The starting design was a nanobody that sat against the N-terminal domain of a Crinkler effector protein from Rhizophagus irregularis, making most of its contacts through CDR3.

Target sequence: MLGCFVVGKDKVFIIETDRIKTISQLRNSIKVYKKNVFKTFDANQITLWKVDIPVMKKLKINTDTNIAQNFGAVKLKEDFDTIEEYFGTNPTAKHIHVIVYLLLPDTTVSKSK

Starting nanobody: QVQLQESGGGLVQAGGSLRLSCAASGTIFSINTMGWYRQAPGKERELVASITSSGSTDYADSVKGRFTISRDNAKNTVYLQMNSLKPEDTAVYYCAVLSVIRDYDDPLLDYWGQGTQVTVSS

Here is the predicted structure of the unmutated complex.
Amino acid sequence: MLGCFVVGKDKVFIIETDRIKTISQLRNSIKVYKKNVFKTFDANQITLWKVDIPVMKKLKINTDTNIAQNFGAVKLKEDFDTIEEYFGTNPTAKHIHVIVYLLLPDTTVSKSK
Amino acid sequence: QVQLQESGGGLVQAGGSLRLSCAASGTIFSINTMGWYRQAPGKERELVASITSSGSTDYADSVKGRFTISRDNAKNTVYLQMNSLKPEDTAVYYCAVLSVIRDYDDPLLDYWGQGTQVTVSS
Repeated sequence: MLGCFVVGKDKVFIIETDRIKTISQLRNSIKVYKKNVFKTFDANQITLWKVDIPVMKKLKINTDTNIAQNFGAVKLKEDFDTIEEYFGTNPTAKHIHVIVYLLLPDTTVSKSK
Repeated sequence: QVQLQESGGGLVQAGGSLRLSCAASGTIFSINTMGWYRQAPGKERELVASITSSGSTDYADSVKGRFTISRDNAKNTVYLQMNSLKPEDTAVYYCAVLSVIRDYDDPLLDYWGQGTQVTVSS
């Protein structure tokens, strides 16, 4: 099973990895399960990152945290990826394994000529 | 509240076919894995077939090539087509919702139907 944390939210949730196989399934399951969190965002703007940190350290993760630098986070891709390829068969208990980033809608350049 | 309504069981001759259906309500059917389990008298409940939300299937060795699981997410319904039935397939068959996601502090809860009897006579 994988511990998952949405950046900026206070609750960890669990994915039962023996019941799904692909990163695509993982992303879709999170989007549907946390639809109230994501209802103000485009569903395609959810980014998943692999980490391996104790649940107690979730308080060190906020929207300003560089998780790649601070925790060695690796972005999860959908093309060929299985959950087992990233996490193996025995992920560490009581750890966060997936960080879910919410990208704000791109508000690029309201000052274009 | 999760509710599972099974149908399609009954008595059939060896070599015959049955189609089981299970309609689910009160759950996020589209993200959960669905399963069919069976329990013969004096035996433990065993997995027969499962199907993920993306349609990937898995089967017990004893039923491969004879049974087919499928799902219809628009109708929140899972099916088990059972062909070439044998007396050893006689059991109570249970539909199950296998939860993929839960909050960290919640227990893992799977949901089960009441079961439907399948009896295969020799």

Residues are numbered sequentially along each chain, not by an antibody scheme. All structures here were modelled, and every statement about binding is a prediction from those models, not a measurement.

The binder's CDR3 ran alongside a target strand, with Val100, Arg102 and Tyr104 forming backbone hydrogen bonds to the target's Glu16, Ile14 and Val12, respectively. Binder Ile101 lay between that strand and a helix, against the target's Phe13, Ile15, Ser29 and Tyr33. Binder Arg102 and Asp110 made salt bridges to target Glu16 and Arg19, while CDR1 and CDR2 touched the helix. This design was the first to serve as the current lead, on which each variant was built and against which it was judged.

The first variant swapped binder Tyr104 to Ile, and predicted affinity was essentially unchanged. Isoleucine kept the backbone bond to target Val12 and the packing on Val12 and Ile14, but lost touch with Val55. The aromatic ring seemed dispensable, though the swap was not kept.

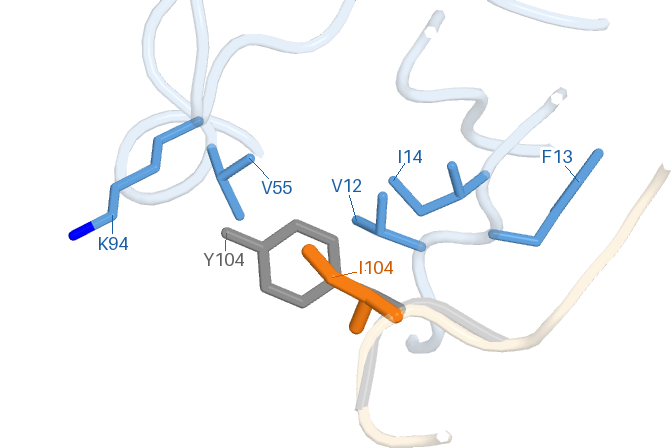
Tyr104 to Ile near target Val12, Ile14 and Val55, with the old side chain gray, the new one orange and target residues blue. Dashes in these pictures mark polar contacts in a single prediction; a bond that most other predictions lack is treated as absent in the text.

With binder Ser56 to Gly and Leu98 to Pro, predicted affinity fell sharply. The model could not place this variant reliably. Ser56 had only grazed target Lys21, whereas Leu98 had rested on target Arg19. Proline may have distorted the base of CDR3, but the swaps were not separated.

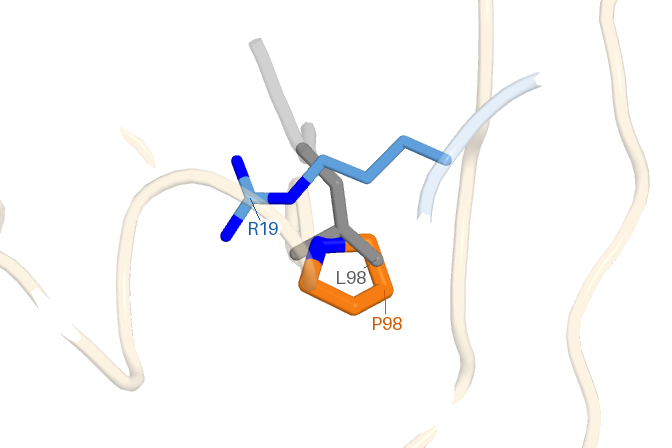
Leu98 to Pro near target Arg19, overlaid on the earlier design's pose.

Binder Ser99 to Pro and Leu108 to Arg together scored above the current lead and were carried forward. Proline preserved the backbone bond to target Arg19 and may have stiffened the loop. Leu108 had lain against target Glu16 and Arg19, whereas arginine formed salt bridges with Glu16 and Asp18. A positive charge plausibly suited that acidic pair despite Arg19 nearby, although either swap could have supplied the gain.

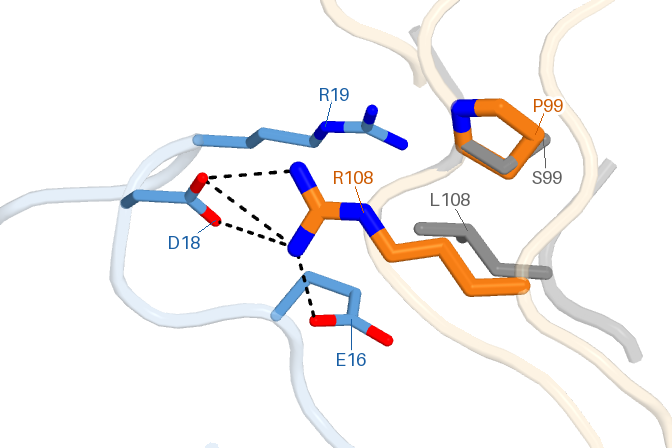
Leu108 to Arg and Ser99 to Pro beside target Glu16, Asp18 and Arg19.

Predicted affinity rose when binder Thr33, in CDR1, was changed to Val. Threonine had hydrogen-bonded to the backbone of target Arg19; valine, similar in shape but nonpolar, packed against that residue instead. Binder Ile28 also gained contact with target Tyr33, while binder Ser54 lost its packing on target Gln25. A compact hydrophobic group apparently served better here than a hydroxyl, and this variant became the current lead.

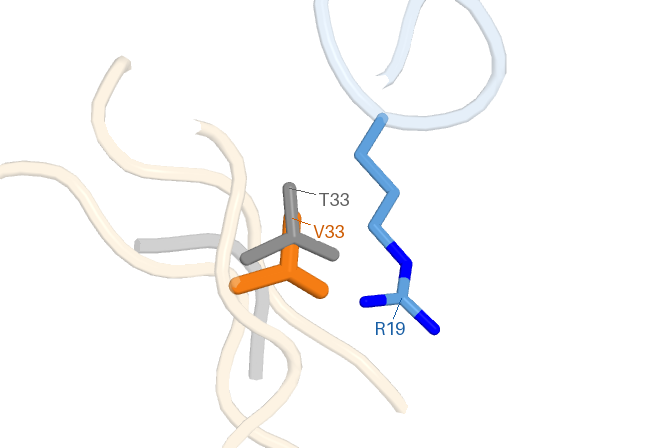
Thr33 to Val beside target Arg19.

Combining binder Val33 to Tyr with Ile101 to Leu was expected to hurt badly. Leucine touched the same target residues as isoleucine had, but the new tyrosine found no stable partner, and binder Ile31 lost contact with target Ser29. The ring may have been too bulky for its site, though an effect of leucine could not be excluded.

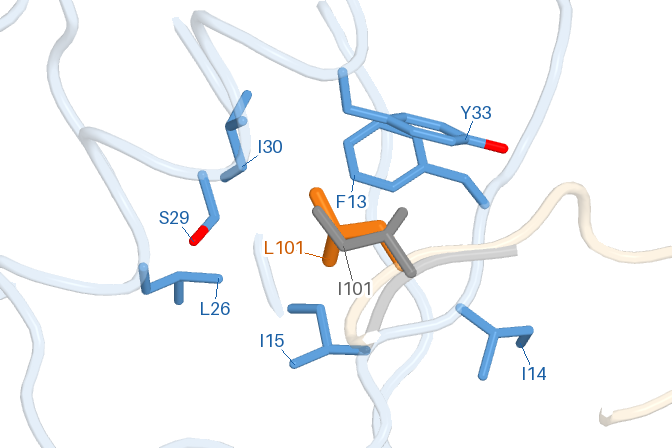
Ile101 to Leu among target Phe13, Ile15, Ser29, Ile30 and Tyr33.

A variant carrying binder Leu98 to Asp, Arg102 to Asn and Asp110 to Tyr scored far below the current lead. No dependable binding arrangement emerged. The swaps removed the side chains that had made salt bridges to target Glu16 and Arg19, along with a leucine that had packed on Arg19, so the blame could not be divided.

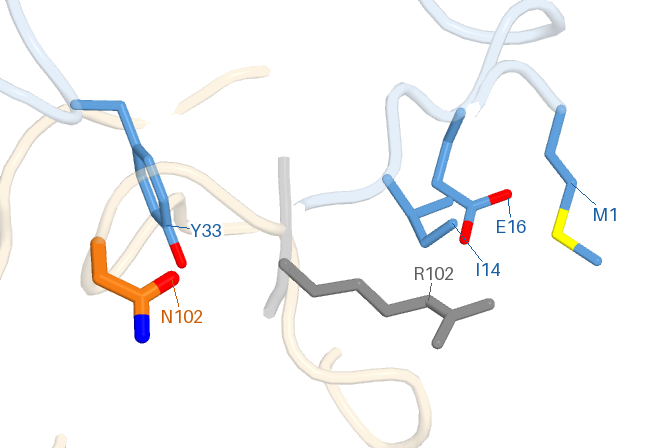
Arg102 to Asn near target Ile14 and Glu16, overlaid on the earlier design's pose.

Swapping binder Asp103 to Tyr lowered predicted affinity. Aspartate had hydrogen-bonded to target Tyr33 through both backbone and side chain; the new ring lay against target Lys11 instead. Binder Val100 also lost its packing on target Arg19. Fresh contacts with the target's Asn36 and Lys94, made by binder Ile28 and Tyr104, apparently did not compensate.

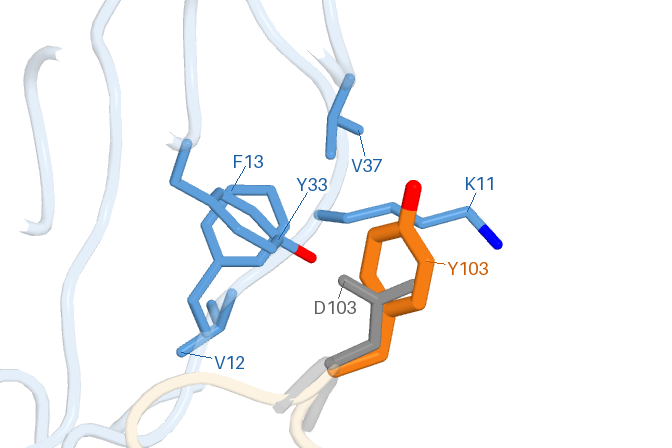
Asp103 to Tyr near target Lys11 and Tyr33.

Binder Ile28 to Arg, paired with Arg108 to Val, was expected to hurt. Where isoleucine had packed on target Tyr33, Arg28 also reached Val32 and bonded to its backbone, but came close to the target's positively charged Lys35. Val108 lost the salt bridges to target Glu16 and Asp18. Repulsion, lost attraction or both could have outweighed the added contacts.

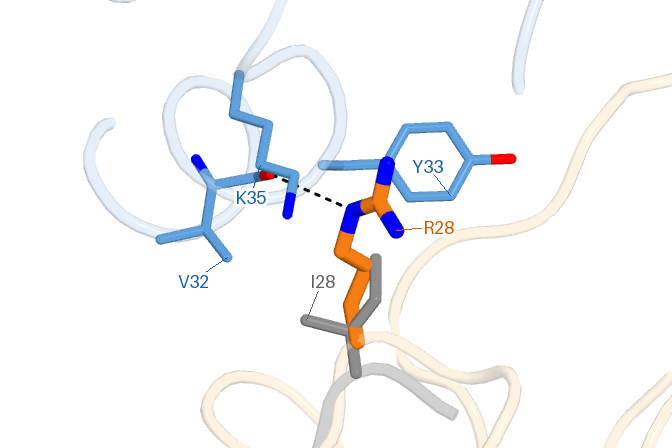
Ile28 to Arg beside target Val32, Tyr33 and Lys35.

The next variant combined binder Ile101 to Phe, Tyr104 to Ile and Leu109 to Lys, and predicted affinity rose. Phenylalanine kept isoleucine's contacts and also reached target Leu26, suggesting that it filled the hydrophobic pocket more fully. Ile104 retained tyrosine's partners, position 109 had no lasting target contact before or after, and binder Asp103 lost its backbone bond to target Tyr33. Since Tyr104 to Ile had been neutral alone, Phe101 was a plausible but unproven source of the gain. All three swaps entered the current lead.

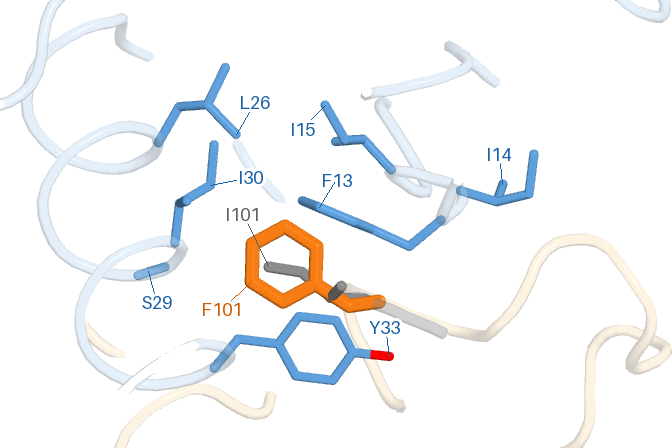
Ile101 to Phe among target Phe13, Ile15, Leu26, Ser29, Ile30 and Tyr33.

On its own, binder Arg102 to Ser caused a large fall in predicted affinity. The backbone bond to target Ile14 survived, but the packing on Ile14 and the salt bridge to Glu16 did not. Binder Arg108 also lost its bridge to target Asp18. Arginine's length and charge both seemed to matter beyond the backbone pairing.

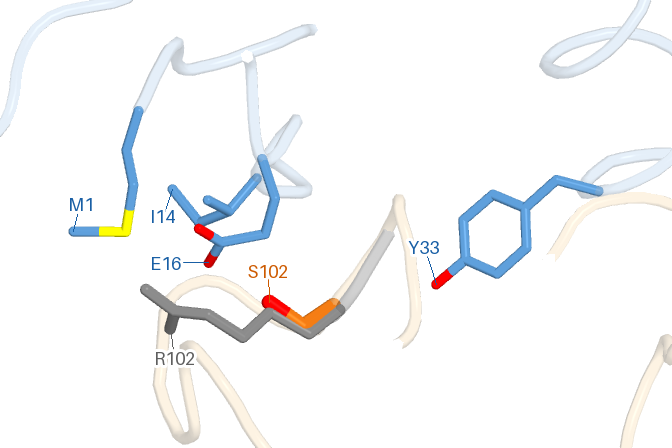
Arg102 to Ser near target Ile14 and Glu16.

Binder Ile28 to Trp, Pro99 to Tyr and Ile104 to Val together scored well below the current lead. The nanobody shifted on the target. Trp28 only brushed target Tyr33, and Val104 kept Ile14 but lost Val12 and Val55. Tyr99 retained the backbone bond to target Arg19, yet binder Arg108 came away from Glu16 and Asp18. The losses extended beyond the swapped sites and could not be traced to one change.

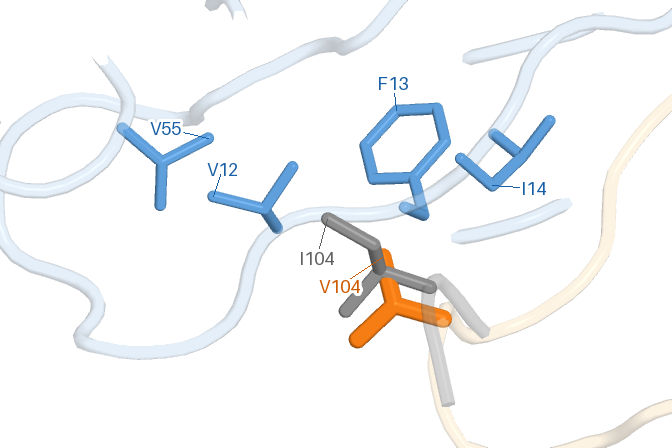
Ile104 to Val near target Val12, Ile14 and Val55.

Predicted affinity also dropped steeply with binder Val33 to Ile and Pro99 to Val. Ile33 still packed on target Arg19, and Val99 still bonded to it through the backbone, so the contacts did not explain the result. Crowding at 33 or a looser loop at 99 remained conjectures.

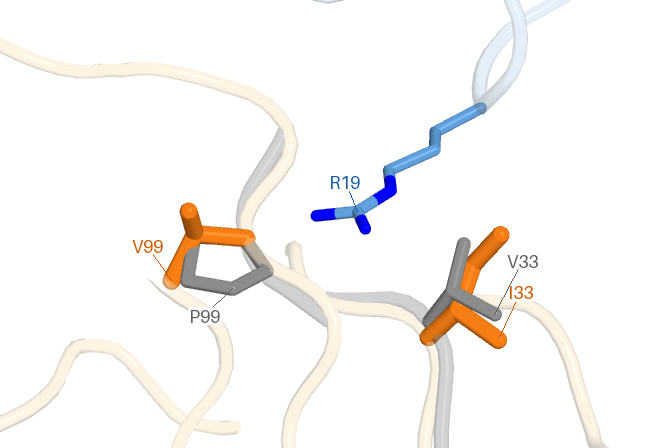
Pro99 to Val and Val33 to Ile beside target Arg19.

The variant with binder Ser56 to Gly and Asp110 to His scored below the current lead. Position 56 had no consistent target contact in either form. Histidine barely reached target Arg19, where aspartate had made a salt bridge, and binder Ile104 lost contact with target Val55. The missing charge pair was the likelier cause.

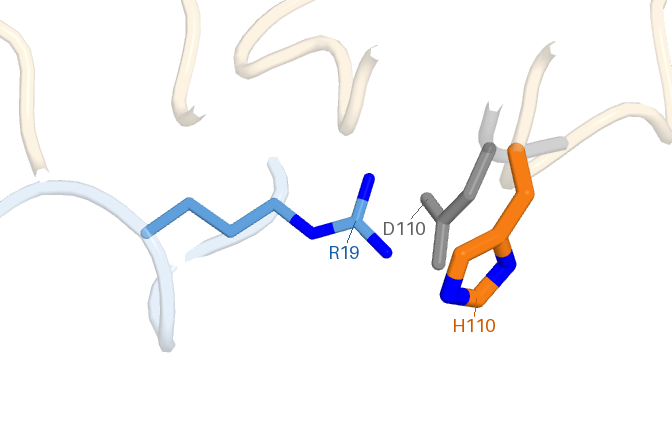
Asp110 to His beside target Arg19.

Taken together, binder Ile28 to Lys, Val33 to Trp and Val100 to Lys were expected to hurt severely. The complex could not be modelled with confidence. Both valines had packed against target Arg19, and Val100 against Ile20 too, so added bulk and positive charge may have been poorly tolerated there. Ile28 had also supplied packing on target Tyr33.

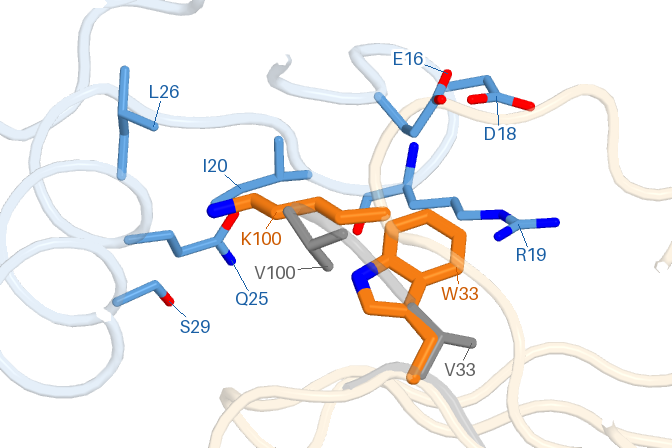
Val100 to Lys and Val33 to Trp near target Glu16, Arg19 and Ile20, overlaid on the earlier design's pose.

When binder Arg102 was swapped to Tyr, predicted affinity fell. Tyrosine kept the backbone bond to target Ile14, packed on Glu16 and hydrogen-bonded to Arg19, but could not replace the salt bridge. Binder Arg108 again lost its bridge to target Asp18. The cost was smaller than with serine, suggesting that a large neutral side chain recovered part of arginine's contribution.

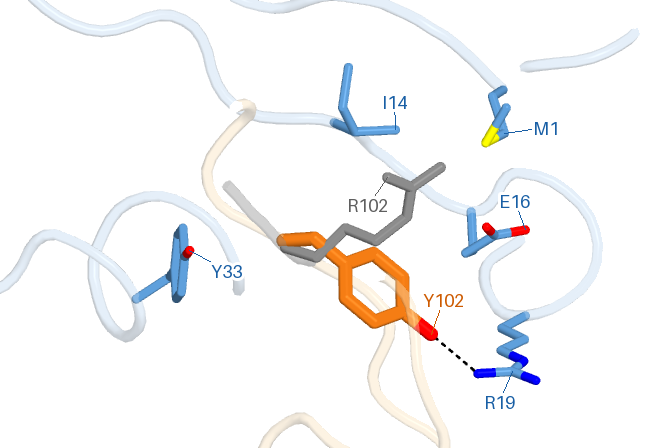
Arg102 to Tyr near target Ile14, Glu16 and Arg19.

Binder Pro99 to Asn, Arg108 to Ser and Asp110 to Leu gave a variant that scored far below the current lead. Its position on the target was uncertain. It lacked charged side chains that had paired with target Glu16, Asp18 and Arg19, as well as the proline that may have braced the loop.

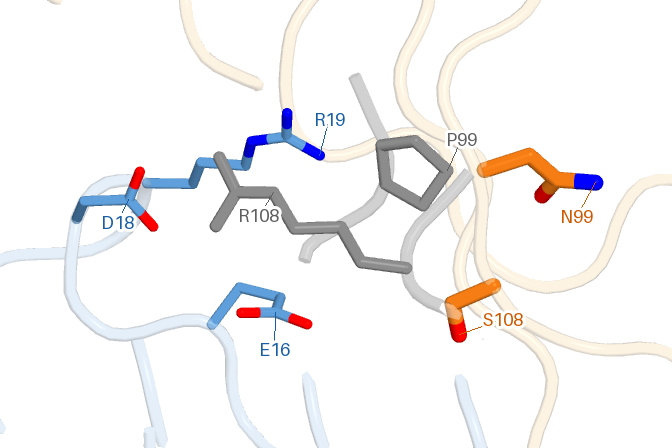
Arg108 to Ser and Pro99 to Asn near target Glu16, Asp18 and Arg19, overlaid on the earlier design's pose.

Changing binder Ile28 to Leu and Leu98 to Trp was expected to hurt. Leu28 still packed on target Tyr33 and Trp98 on target Arg19, leaving no clear explanation in the contacts.

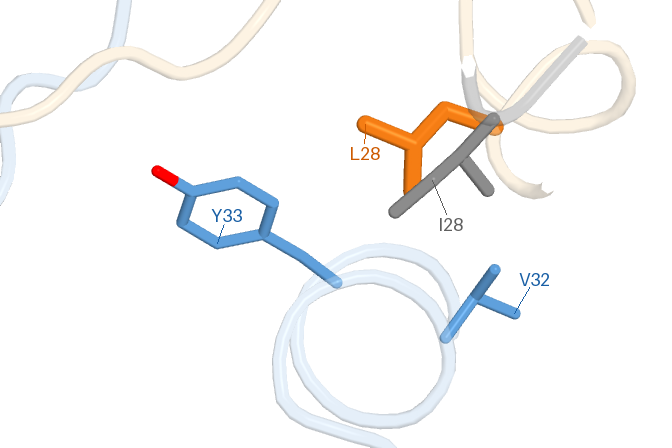
Ile28 to Leu near target Val32 and Tyr33.

With binder Arg102 to Trp, Arg108 to Tyr and Asp110 to Val, predicted affinity fell a long way. The model found no trustworthy placement. All three positions had formed salt bridges to the target's Glu16, Asp18 or Arg19, and neutral replacements probably left that charged patch without suitable partners.

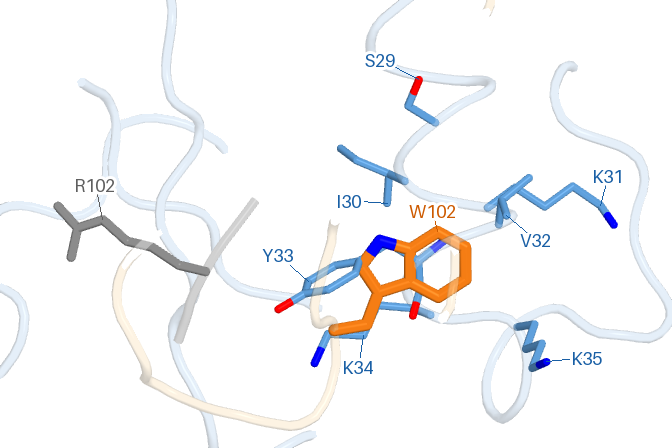
Arg102 to Trp, overlaid on the earlier design's pose, with target Ser29 through Lys35 drawn.

The best design overall was therefore the variant that introduced Phe101. It carried Thr33 to Val, Ser99 to Pro, Ile101 to Phe, Tyr104 to Ile, Leu108 to Arg and Leu109 to Lys. Its predicted affinity was far above that of the starting design, and its interface was modelled with confidence.

Final nanobody: QVQLQESGGGLVQAGGSLRLSCAASGTIFSINVMGWYRQAPGKERELVASITSSGSTDYADSVKGRFTISRDNAKNTVYLQMNSLKPEDTAVYYCAVLPVFRDIDDPRKDYWGQGTQVTVSS

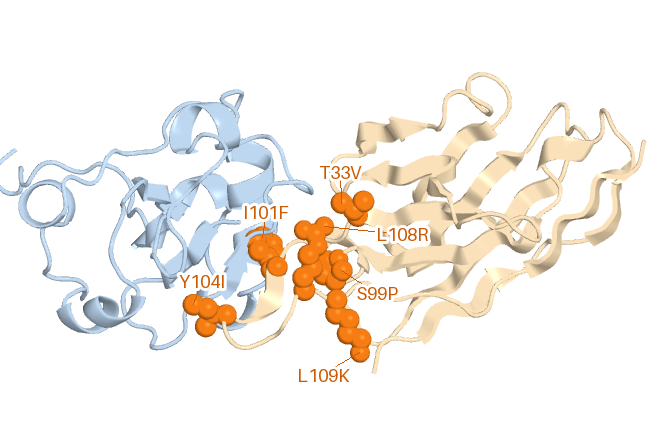
The final complex, with the target pale blue, the binder pale orange and side chains that differ from the start as orange spheres.

For this target, the predictions favored a CDR3 whose backbone at positions 100, 102 and 104 paired with the target's Glu16, Ile14 and Val12. They favored hydrophobic side chains along that stretch: valine at 100, phenylalanine at 101 in the pocket lined by target Phe13, Ile15, Leu26 and Ile30, and isoleucine or tyrosine at 104. The target's charged patch was best matched by binder Arg102 facing Glu16, Arg108 facing Glu16 and Asp18, and Asp110 facing Arg19. Around target Arg19, the best design also used a compact valine at binder position 33, leucine at 98 and proline at 99.

The models argued against neutralizing the binder's salt-bridge residues, putting tyrosine at 103, or placing bulkier side chains at 33 and 98. Support was most direct for Val33, Arg102 and keeping Asp103 over tyrosine, each tested alone; most other preferences rested on combined swaps and remained tentative.